Reading an antibody interface through its mutants

The target is the UPF0102 protein DDZ75_00970 from the Patescibacteria group: MAIQQEVGKLGEDIAVKYLKNKGYSIIDRNYWKKWGEIDIVAEKDGITHFVEVKSVSYVTPATGVTYKTPAFDPQDHMNTEKKHRLHKVIETYMYSKDVKSEYQVDLMLVYLEHETKTAKVDFIENIEL

The starting binder is an antibody Fv, with heavy-chain and light-chain variable domains: VH: QVQLQQSGAELMKPGASVKISCKATGYTSKFYLDEWVKQRPGHGLEWIGEIIALFGETHYNEKFKGKATFTADKSSNTAYMQLSSLTSEDSAVYYCARLDGDDDKGIYYWGQGTSVTVSS VL: DIKMTQSPSSMYASLGERVTITCKASQDINGRINWFQQKPGKSPKTLIYRTSNLADGVPSRFSGSGSGQDYSLTISSLEYEDMGIYYCLQLRNAPSTFGSGTKLEIK

Predicted complex (target, then binder):
């Protein structure tokens, strides 16, 4: 839906800004193959980072959505099928772009607070696929 | 340039099986996806399914499960589709098409088509 | 399955006219749509990939646009060699599904 696309796009833009502020170079965005996709490819200190971005609602208790529910922990965002697709497309990327460096896969959770128009980032480095 | 060469036309009896080959030549990535497409005379294109040989994965249109079976021989860069239990409904031109994983353009390379005619 | 509703099914147009062919998906396909041209007796040929990207060797008079469920292929100024059948294909979900085709003929 258009709203979910706007939320996802905003979350990805926030993720890019966050990474740049932390000294990452952004190499690629939205690398897509029919068998998988990579949200952000970044580089820092000679290491390639494949970053998955997930935007979630983060609201105050007064709005009924709490700040950390069990449904939003990191393992809930990366099911087995998603991990397999990401692994395949990373192999494709590394071959196609001749990536020789060490790499890791990171997860960035972007919590959007709609009432305050603010975002909170939880950057989880080096997740297992 | 990737080129896809399909096997020749087939005249088949009802109930038989046929195996169509699709050989890729020219430069290609080891990351590729081969698709199969049906076109009956006077009809549009119909997606049968796909095989990603490197990952050992197949996906079928539900309509063709049990009808079509995909295999591949990576060493000869050849994909195969077998159609079983042929009926007159299977009379069509069958295309293979390849999506190259090394190419950011997403261009499909098409075989020349294989005509299958099932006598009723 | 995602149904692709392509229109028109056929059309006549004059040389130099602007031609637009549309495909409507039954659900959001996030721009995962390709456009093909098929000449009589020939295999399909890719014109546009991922909504709006022109394939190599395709004349610049071809363009694609759209988002969500609604997509179009436009020929800005029709040429004789543009006659044929045009198909869209959604690549978002398996099974991938084609539109029913648009036969384009010149008056």
């Amino acid at each position: 839906m258009a709203i979910q696309q706007e939320v996802g796009k905003l979350g990805e833009d926030i993720a890019v800004k966050y990474l740049k502020n932390k000294g990452y170079s952004i190499i690629d965005r939205n690398y897509w193959k029919k068998w998988g996709e990579i949200d952000i490819v970044a580089e820092k200190d000679g290491i390639t980072h494949f970053v998955e971005v997930k935007s979630v609602s983060y609201v105050t208790p007064a709005t009924g959505v709490t700040y950390k529910t069990p449904a939003f922990d990191p393992q809930d965002h990366m099911n087995t099928e998603k991990k397999h697709r990401l692994h395949k497309v990373i192999e494709t990327y590394m071959y196609s772009k001749d990536v020789k460096s060490e790499y890791q896969v990171d997860l960035m959770l972007v919590y959007l607070e709609h009432e305050t128009k603010t975002a909170k980032v939880d950057f989880i480095e080096n997740i297992e696929l | 340039q990737v080129q896809l060469q399909q096997s020749g036309a087939e005249l088949m009896k009802p109930g038989a099986s046929v195996k169509i080959s699709c050989k890729a030549t020219g430069y290609t990535s080891k990351f590729y996806l081969d698709e199969w497409v049906k076109q009956r005379p006077g009809h549009g294109l119909e997606w049968i399914g796909e095989i990603i040989a490197l990952f050992g994965e197949t996906h079928y249109n539900e309509k063709f499960k049990g009808k079509a079976t995909f295999t591949a021989d990576k060493s000869s860069n050849t994909a195969y589709m077998q159609l079983s239990s042929l009926t007159s409904e299977d009379s069509a031109v069958y295309y293979c098409a390849r999506l190259d994983g090394d190419d950011d353009k997403g261009i499909y390379y098409w075989g020349q088509g294989t005509s299958v005619t099932v006598s009723s | 399955d995602i149904k692709m509703t392509q229109s028109p099914s056929s059309m006549y147009a004059s040389l130099g006219e602007r031609v637009t062919i549309t495909c409507k998906a039954s659900q959001d396909i996030n721009g995962r749509i390709n456009w093909f041209q098929q000449k009589p007796g020939k295999s399909p040929k890719t014109l546009i990939y991922r909504t709006s990207n022109l394939a190599d060797g395709v004349p610049s008079r071809f363009s694609g646009s759209g988002s969500g469920q609604d997509y179009s292929l436009t020929i800005s100024s029709l040429e004789y060699e543009d006659m044929g059948i045009y198909y869209c294909l959604q690549l978002r979900n398996a099974p991938s599904t084609f539109g029913s085709g648009t036969k384009l003929e010149i008056k």

The site combines a target strand and loop, Tyr31 to Trp35, with a helical stretch from Glu81 to Lys97. Numbering runs sequentially along each chain, not by an antibody scheme. All structures and outcomes here are computed predictions, untested by experiment. Each mutant is compared with the working design, the best so far, which is initially the starting binder.

Heavy-chain Leu99, in CDR-H3, rests against target Lys34, and heavy-chain Asp104 forms a salt bridge with target Lys33. Is complex formation favoured or disfavoured by Leu99Pro with Asp104Tyr?

Result: Disfavoured, in the prediction. Pro99 makes no lasting contact, and Tyr104 meets target Tyr31 and Trp32. The binder shifts: heavy-chain Tyr32 gains target Lys33 and Trp35, while heavy-chain Phe31 leaves the helix. The new contacts apparently cannot repay those lost.

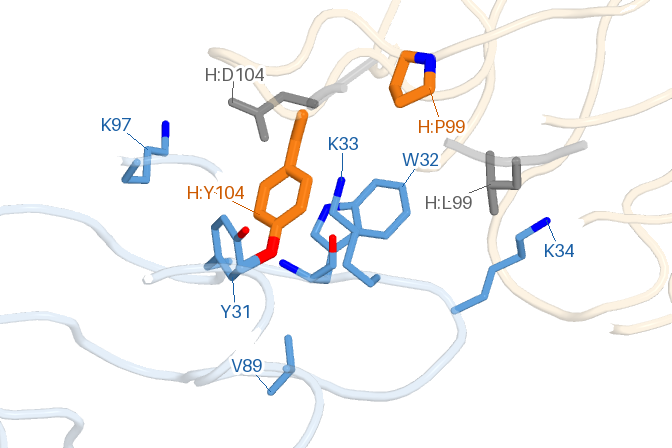
Heavy-chain Leu99Pro and Asp104Tyr near target Tyr31 to Lys34, with old side chains gray, new ones orange and target residues blue. Here and below, any dashes link polar atoms that lie close in one sampled model; the description keeps to bonds found in a majority of the models.

Heavy-chain Leu33, in CDR-H1, lies against target Lys34 and Trp35. Would Leu33Tyr hurt binding?

Result: Yes, it is predicted to hurt badly. The mutant cannot be placed reliably on the target. A plausible reason is that this spot suits a compact aliphatic side chain better than a bulky ring.

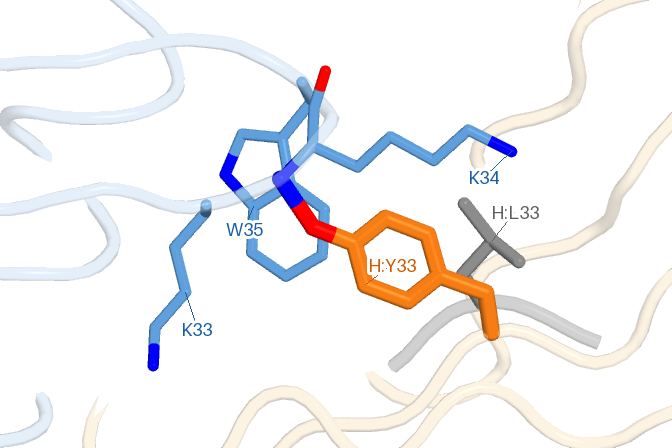
Heavy-chain Leu33Tyr beside target Lys33, Lys34 and Trp35.

Light-chain Ser96, in CDR-L3, hydrogen-bonds to the same target Lys34 that heavy-chain Leu33 touches. Is binding lower or higher after light-chain Ser96Asp with heavy-chain Leu33Phe?

Result: Predicted binding is much lower, again without a dependable binding mode. The ring may be at fault, but so may another acid near heavy-chain Glu35 and Glu50, which already pair with that lysine.

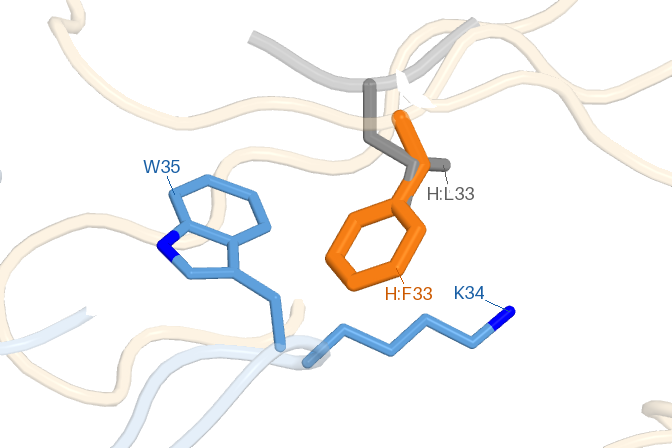
Heavy-chain Leu33Phe with target Lys34 and Trp35, the mutant overlaid on the earlier design's pose.

Heavy-chain Phe31 covers target Glu91, Thr92 and Tyr95. In CDR-L1, light-chain Asp28 hydrogen-bonds to target Gln5, which light-chain Asn30 grazes. Does a mutant with Phe31Asn, Asp28Thr and Asn30Gln bind more tightly?

Result: No; predicted binding is weaker. Asn31 keeps Thr92 and Tyr95 and hydrogen-bonds to target Ser96, but loses Glu91. Thr28 and Gln30 only brush Gln5, and heavy-chain Glu57 stops packing against target Lys88. Losing the ring's broad surface may contribute.

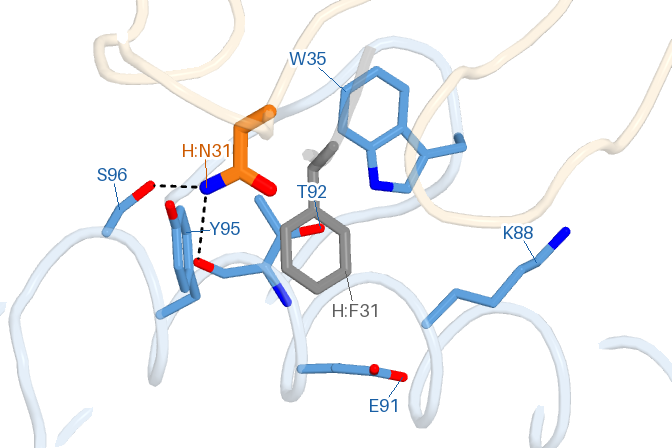
Heavy-chain Phe31Asn near target Glu91, Thr92, Tyr95 and Ser96.

Light-chain Arg32 lies against target Trp32 and forms a salt bridge with target Glu37, while light-chain Asn30 skims target Gln5. Would Arg32Trp with Asn30Ser be worth keeping?

Result: No, predicted binding declines. The new tryptophan still meets target Trp32 but cannot pair with Glu37, and Ser30 makes no stable contact. Either loss could matter.

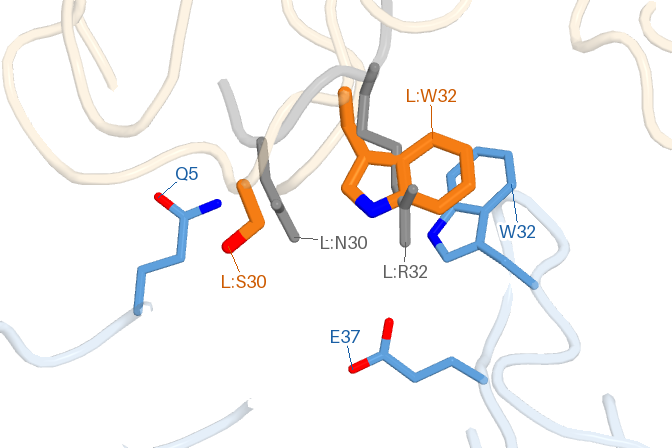
Light-chain Arg32Trp and Asn30Ser with target Gln5, Trp32 and Glu37.

Heavy-chain Asp100 and Tyr108, in CDR-H3, lightly touch target Lys33 and Lys34 respectively. Light-chain Arg32 holds target Trp32 and Glu37. Is complex formation favoured by Asp100Pro, Tyr108His and Arg32Phe together?

Result: Favoured, by prediction, and this mutant becomes the working design. Pro100 and His108 have no persistent target contact, and Phe32 keeps only target Trp32. Heavy-chain Lys30 and Asp102 also lose interactions with the helix. The contacts do not explain the gain, though proline might steady the loop.

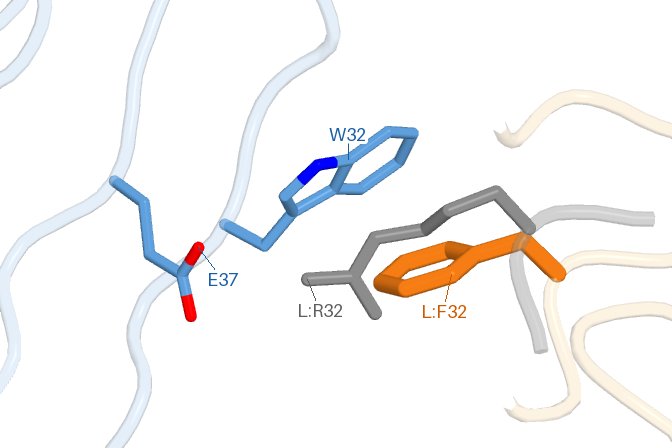
Light-chain Arg32Phe beside target Trp32 and Glu37.

Heavy-chain Phe55, in CDR-H2, touches target Trp35 and Lys88. Heavy-chain Tyr32 grazes Trp35, and heavy-chain Asp103 has a backbone hydrogen bond with target Lys33. Would Tyr32Phe, Phe55Tyr and Asp103Ala hurt binding?

Result: Yes, they are predicted to hurt. Phe32 and Ala103 preserve their predecessors' contacts. Tyr55 keeps Lys88 and hydrogen-bonds to target Glu91 but leaves Trp35, possibly a poor exchange of nonpolar contact for polar.

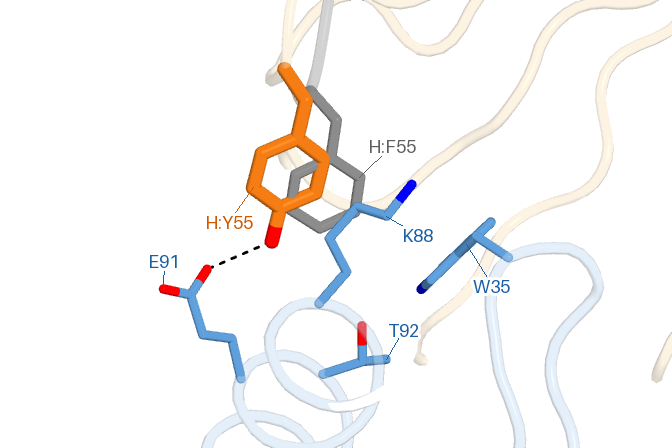
Heavy-chain Phe55Tyr among target Trp35, Lys88, Glu91 and Thr92.

Heavy-chain Lys30 brushes target Glu91, heavy-chain Glu57 forms a salt bridge with target Lys88, and heavy-chain Gly101 has a backbone hydrogen bond with target Lys33. Is binding lower or higher after Lys30His, Glu57Pro and Gly101Ser?

Result: Far lower, the prediction says, and the placement is too uncertain to read contacts. Proline removes a charge partner and serine may restrict a turn that glycine allows, but neither can be singled out.

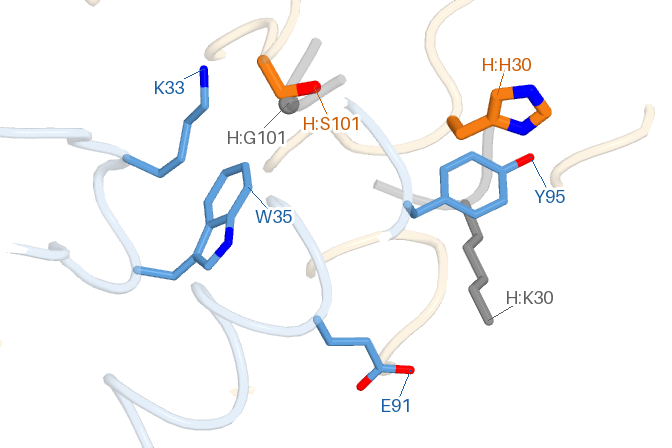
Heavy-chain Gly101Ser and Lys30His with target Lys33, Trp35, Glu91 and Tyr95.

Heavy-chain Leu99 contacts target Lys34, and light-chain Leu91 contacts target Trp32. Does the mutant with Leu99Arg and Leu91Lys bind more tightly?

Result: No; binding is predicted to be far weaker, and no trustworthy arrangement emerges. Positive charges replacing nonpolar side chains so near Lys34 probably repel it.

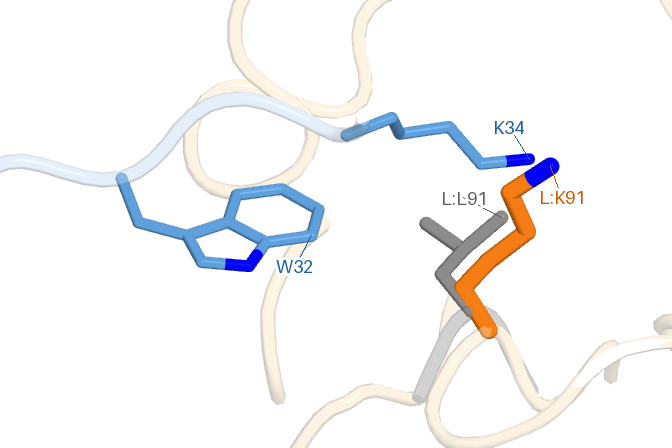
Light-chain Leu91Lys near target Trp32 and Lys34, the mutant overlaid on the earlier design's pose.

Light-chain Phe32 sits against target Trp32. Would the reversal Phe32Arg be worth keeping?

Result: Yes, predicted binding improves, and it enters the working design. Arginine retains target Trp32 and restores the salt bridge with target Glu37, the likely advantage over phenylalanine. The earlier gain therefore belongs to heavy-chain Asp100Pro and Tyr108His as a pair, and both stay.

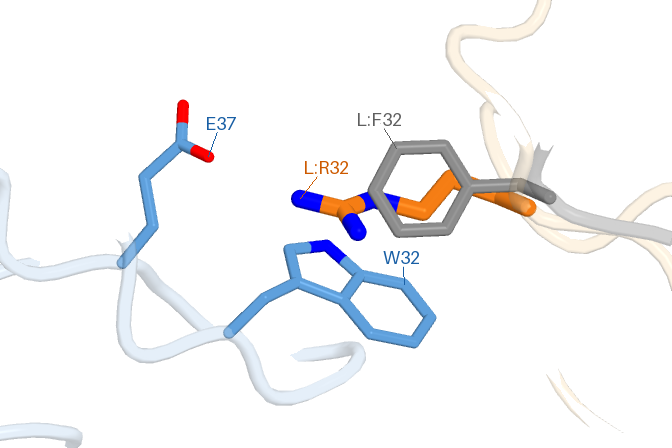
Light-chain Phe32Arg with target Trp32 and Glu37.

Heavy-chain Leu33 still lies against target Lys34 and Trp35, while light-chain Asp28 and Asn30 now both just graze target Gln5. Is complex formation favoured by Leu33Tyr with Asp28Thr and Asn30Tyr?

Result: Strongly disfavoured, in the model. Tyr33 keeps both neighbours and hydrogen-bonds to the Lys34 backbone, Thr28 and Tyr30 engage Gln5, and heavy-chain Lys30 and Phe31 gain contacts. However, light-chain Arg32 loses target Glu37 and light-chain Leu91 loses target Trp32. A ring at position 33 may fit only by disturbing the surrounding interface.

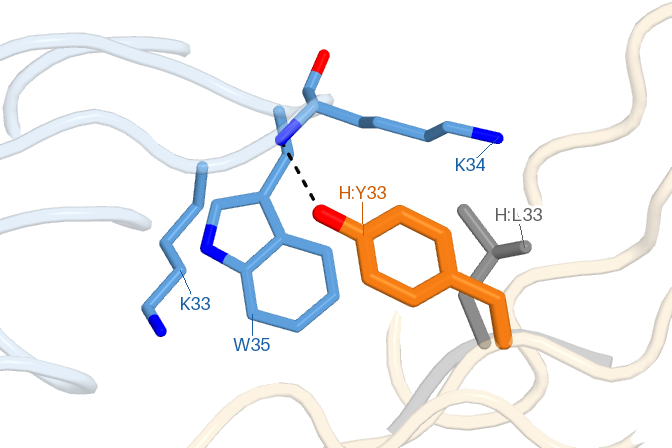
Heavy-chain Leu33Tyr against target Lys33, Lys34 and Trp35.

Heavy-chain Phe31 spans target Glu91, Thr92 and Tyr95, and heavy-chain Asp102 skims target Tyr95 and Ser96. Would Phe31Gln with Asp102Met hurt binding?

Result: Yes, that is the prediction. Met102 packs more fully against Tyr95 and Ser96, but Gln31 keeps only Thr92, with a hydrogen bond. Heavy-chain Phe55 trades target Trp35 for Glu91. As with asparagine, an amide seems a poor replacement for the ring, although neither is tried alone.

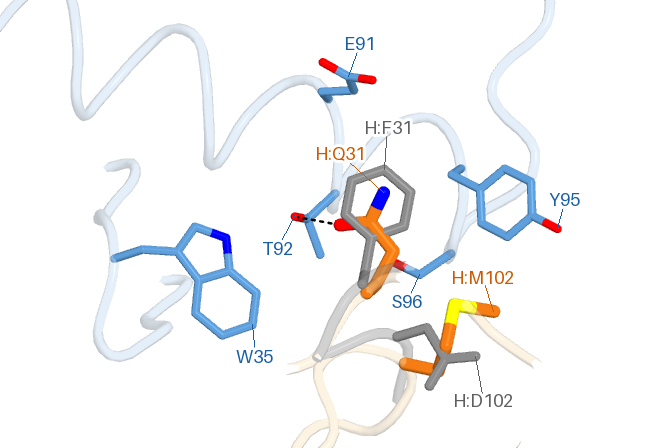
Heavy-chain Phe31Gln and Asp102Met near target Glu91, Thr92, Tyr95 and Ser96.

Heavy-chain Ser29 brushes target Tyr95, light-chain Asp28 brushes target Gln5, and light-chain Arg32 engages target Trp32 and Glu37. Is binding lower or higher after Ser29Trp, Asp28Ser and Arg32Trp?

Result: Neither; predicted binding is essentially the same, and the working design stands. Trp29 finds no regular partner, and the light-chain tryptophan keeps only target Trp32. Ser28 hydrogen-bonds to Gln5, while heavy-chain Lys30 and Phe31 gain target Tyr95 and Trp35 respectively, perhaps offsetting the lost salt bridge.

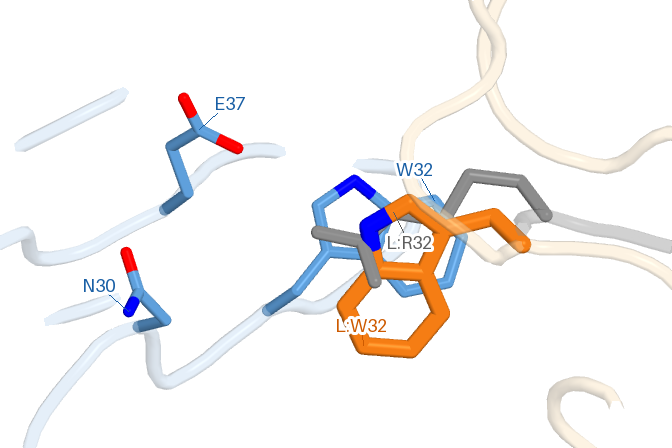
Light-chain Arg32Trp with target Asn30, Trp32 and Glu37.

Heavy-chain Phe55 contacts target Trp35 and Lys88, and light-chain Arg32 contacts target Trp32 and Glu37. Does the mutant with Phe55Leu and Arg32Lys bind more tightly?

Result: Yes, it is predicted to, and both substitutions are kept. Leu55 retains its partners and adds target Arg85. Heavy-chain Leu54 now reaches Trp35 and Lys88, and heavy-chain Glu57 moves its salt bridge from Lys88 to Arg85. Light-chain Lys32 keeps target Trp32 without the Glu37 bridge, and light-chain Leu91 loses Trp32. The smaller leucine may let CDR-H2 settle closer, though the substitutions are not separated.

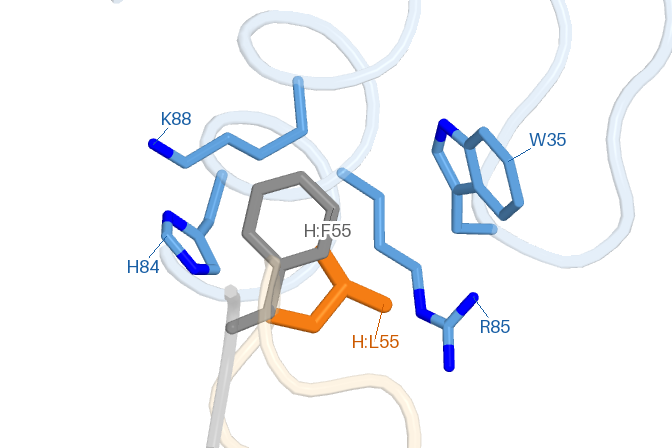
Heavy-chain Phe55Leu among target Trp35, His84, Arg85 and Lys88, the old binder overlaid on the new pose.

That mutant is the best overall, carrying heavy-chain Phe55Leu, Asp100Pro and Tyr108His and light-chain Arg32Lys. It is predicted to bind far better than the start, with a confidently modelled interface.

Its sequence is: VH: QVQLQQSGAELMKPGASVKISCKATGYTSKFYLDEWVKQRPGHGLEWIGEIIALLGETHYNEKFKGKATFTADKSSNTAYMQLSSLTSEDSAVYYCARLPGDDDKGIHYWGQGTSVTVSS VL: DIKMTQSPSSMYASLGERVTITCKASQDINGKINWFQQKPGKSPKTLIYRTSNLADGVPSRFSGSGSGQDYSLTISSLEYEDMGIYYCLQLRNAPSTFGSGTKLEIK

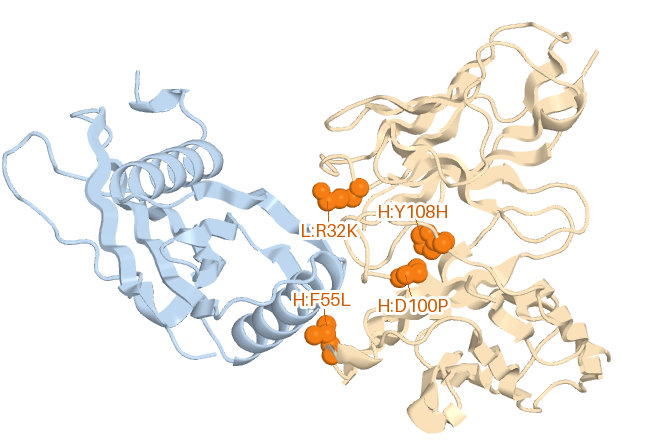
The final complex, target pale blue and binder pale orange, with side chains that differ from the start as orange spheres.

The predictions favour a binder that encloses target Lys34 and Trp35. Heavy-chain Glu35 and Glu50 and light-chain Ser96 meet the lysine's charge, while heavy-chain Leu33 and Leu99 and light-chain Leu91 flank it. Trp35 and the helix suit nonpolar side chains: an aromatic at heavy-chain 31 and aliphatic ones at 52, 54 and 55. Heavy-chain Gly101 and Asp103 hold target Lys33 through backbone hydrogen bonds, supported perhaps indirectly by the Pro100 and His108 pair. Acids at heavy-chain 57 and 104 pair with target Arg85 and Lys97, although Glu57 also lies near the like-charged target Glu81.

At light-chain 32, the predictions lean toward a long, basic side chain against target Trp32, with the Glu37 salt bridge apparently useful but dispensable. They argue against rings at heavy-chain 33, positive charges beside target Lys34, and giving up nonpolar coverage at heavy-chain 31 or 55 for a hydrogen bond.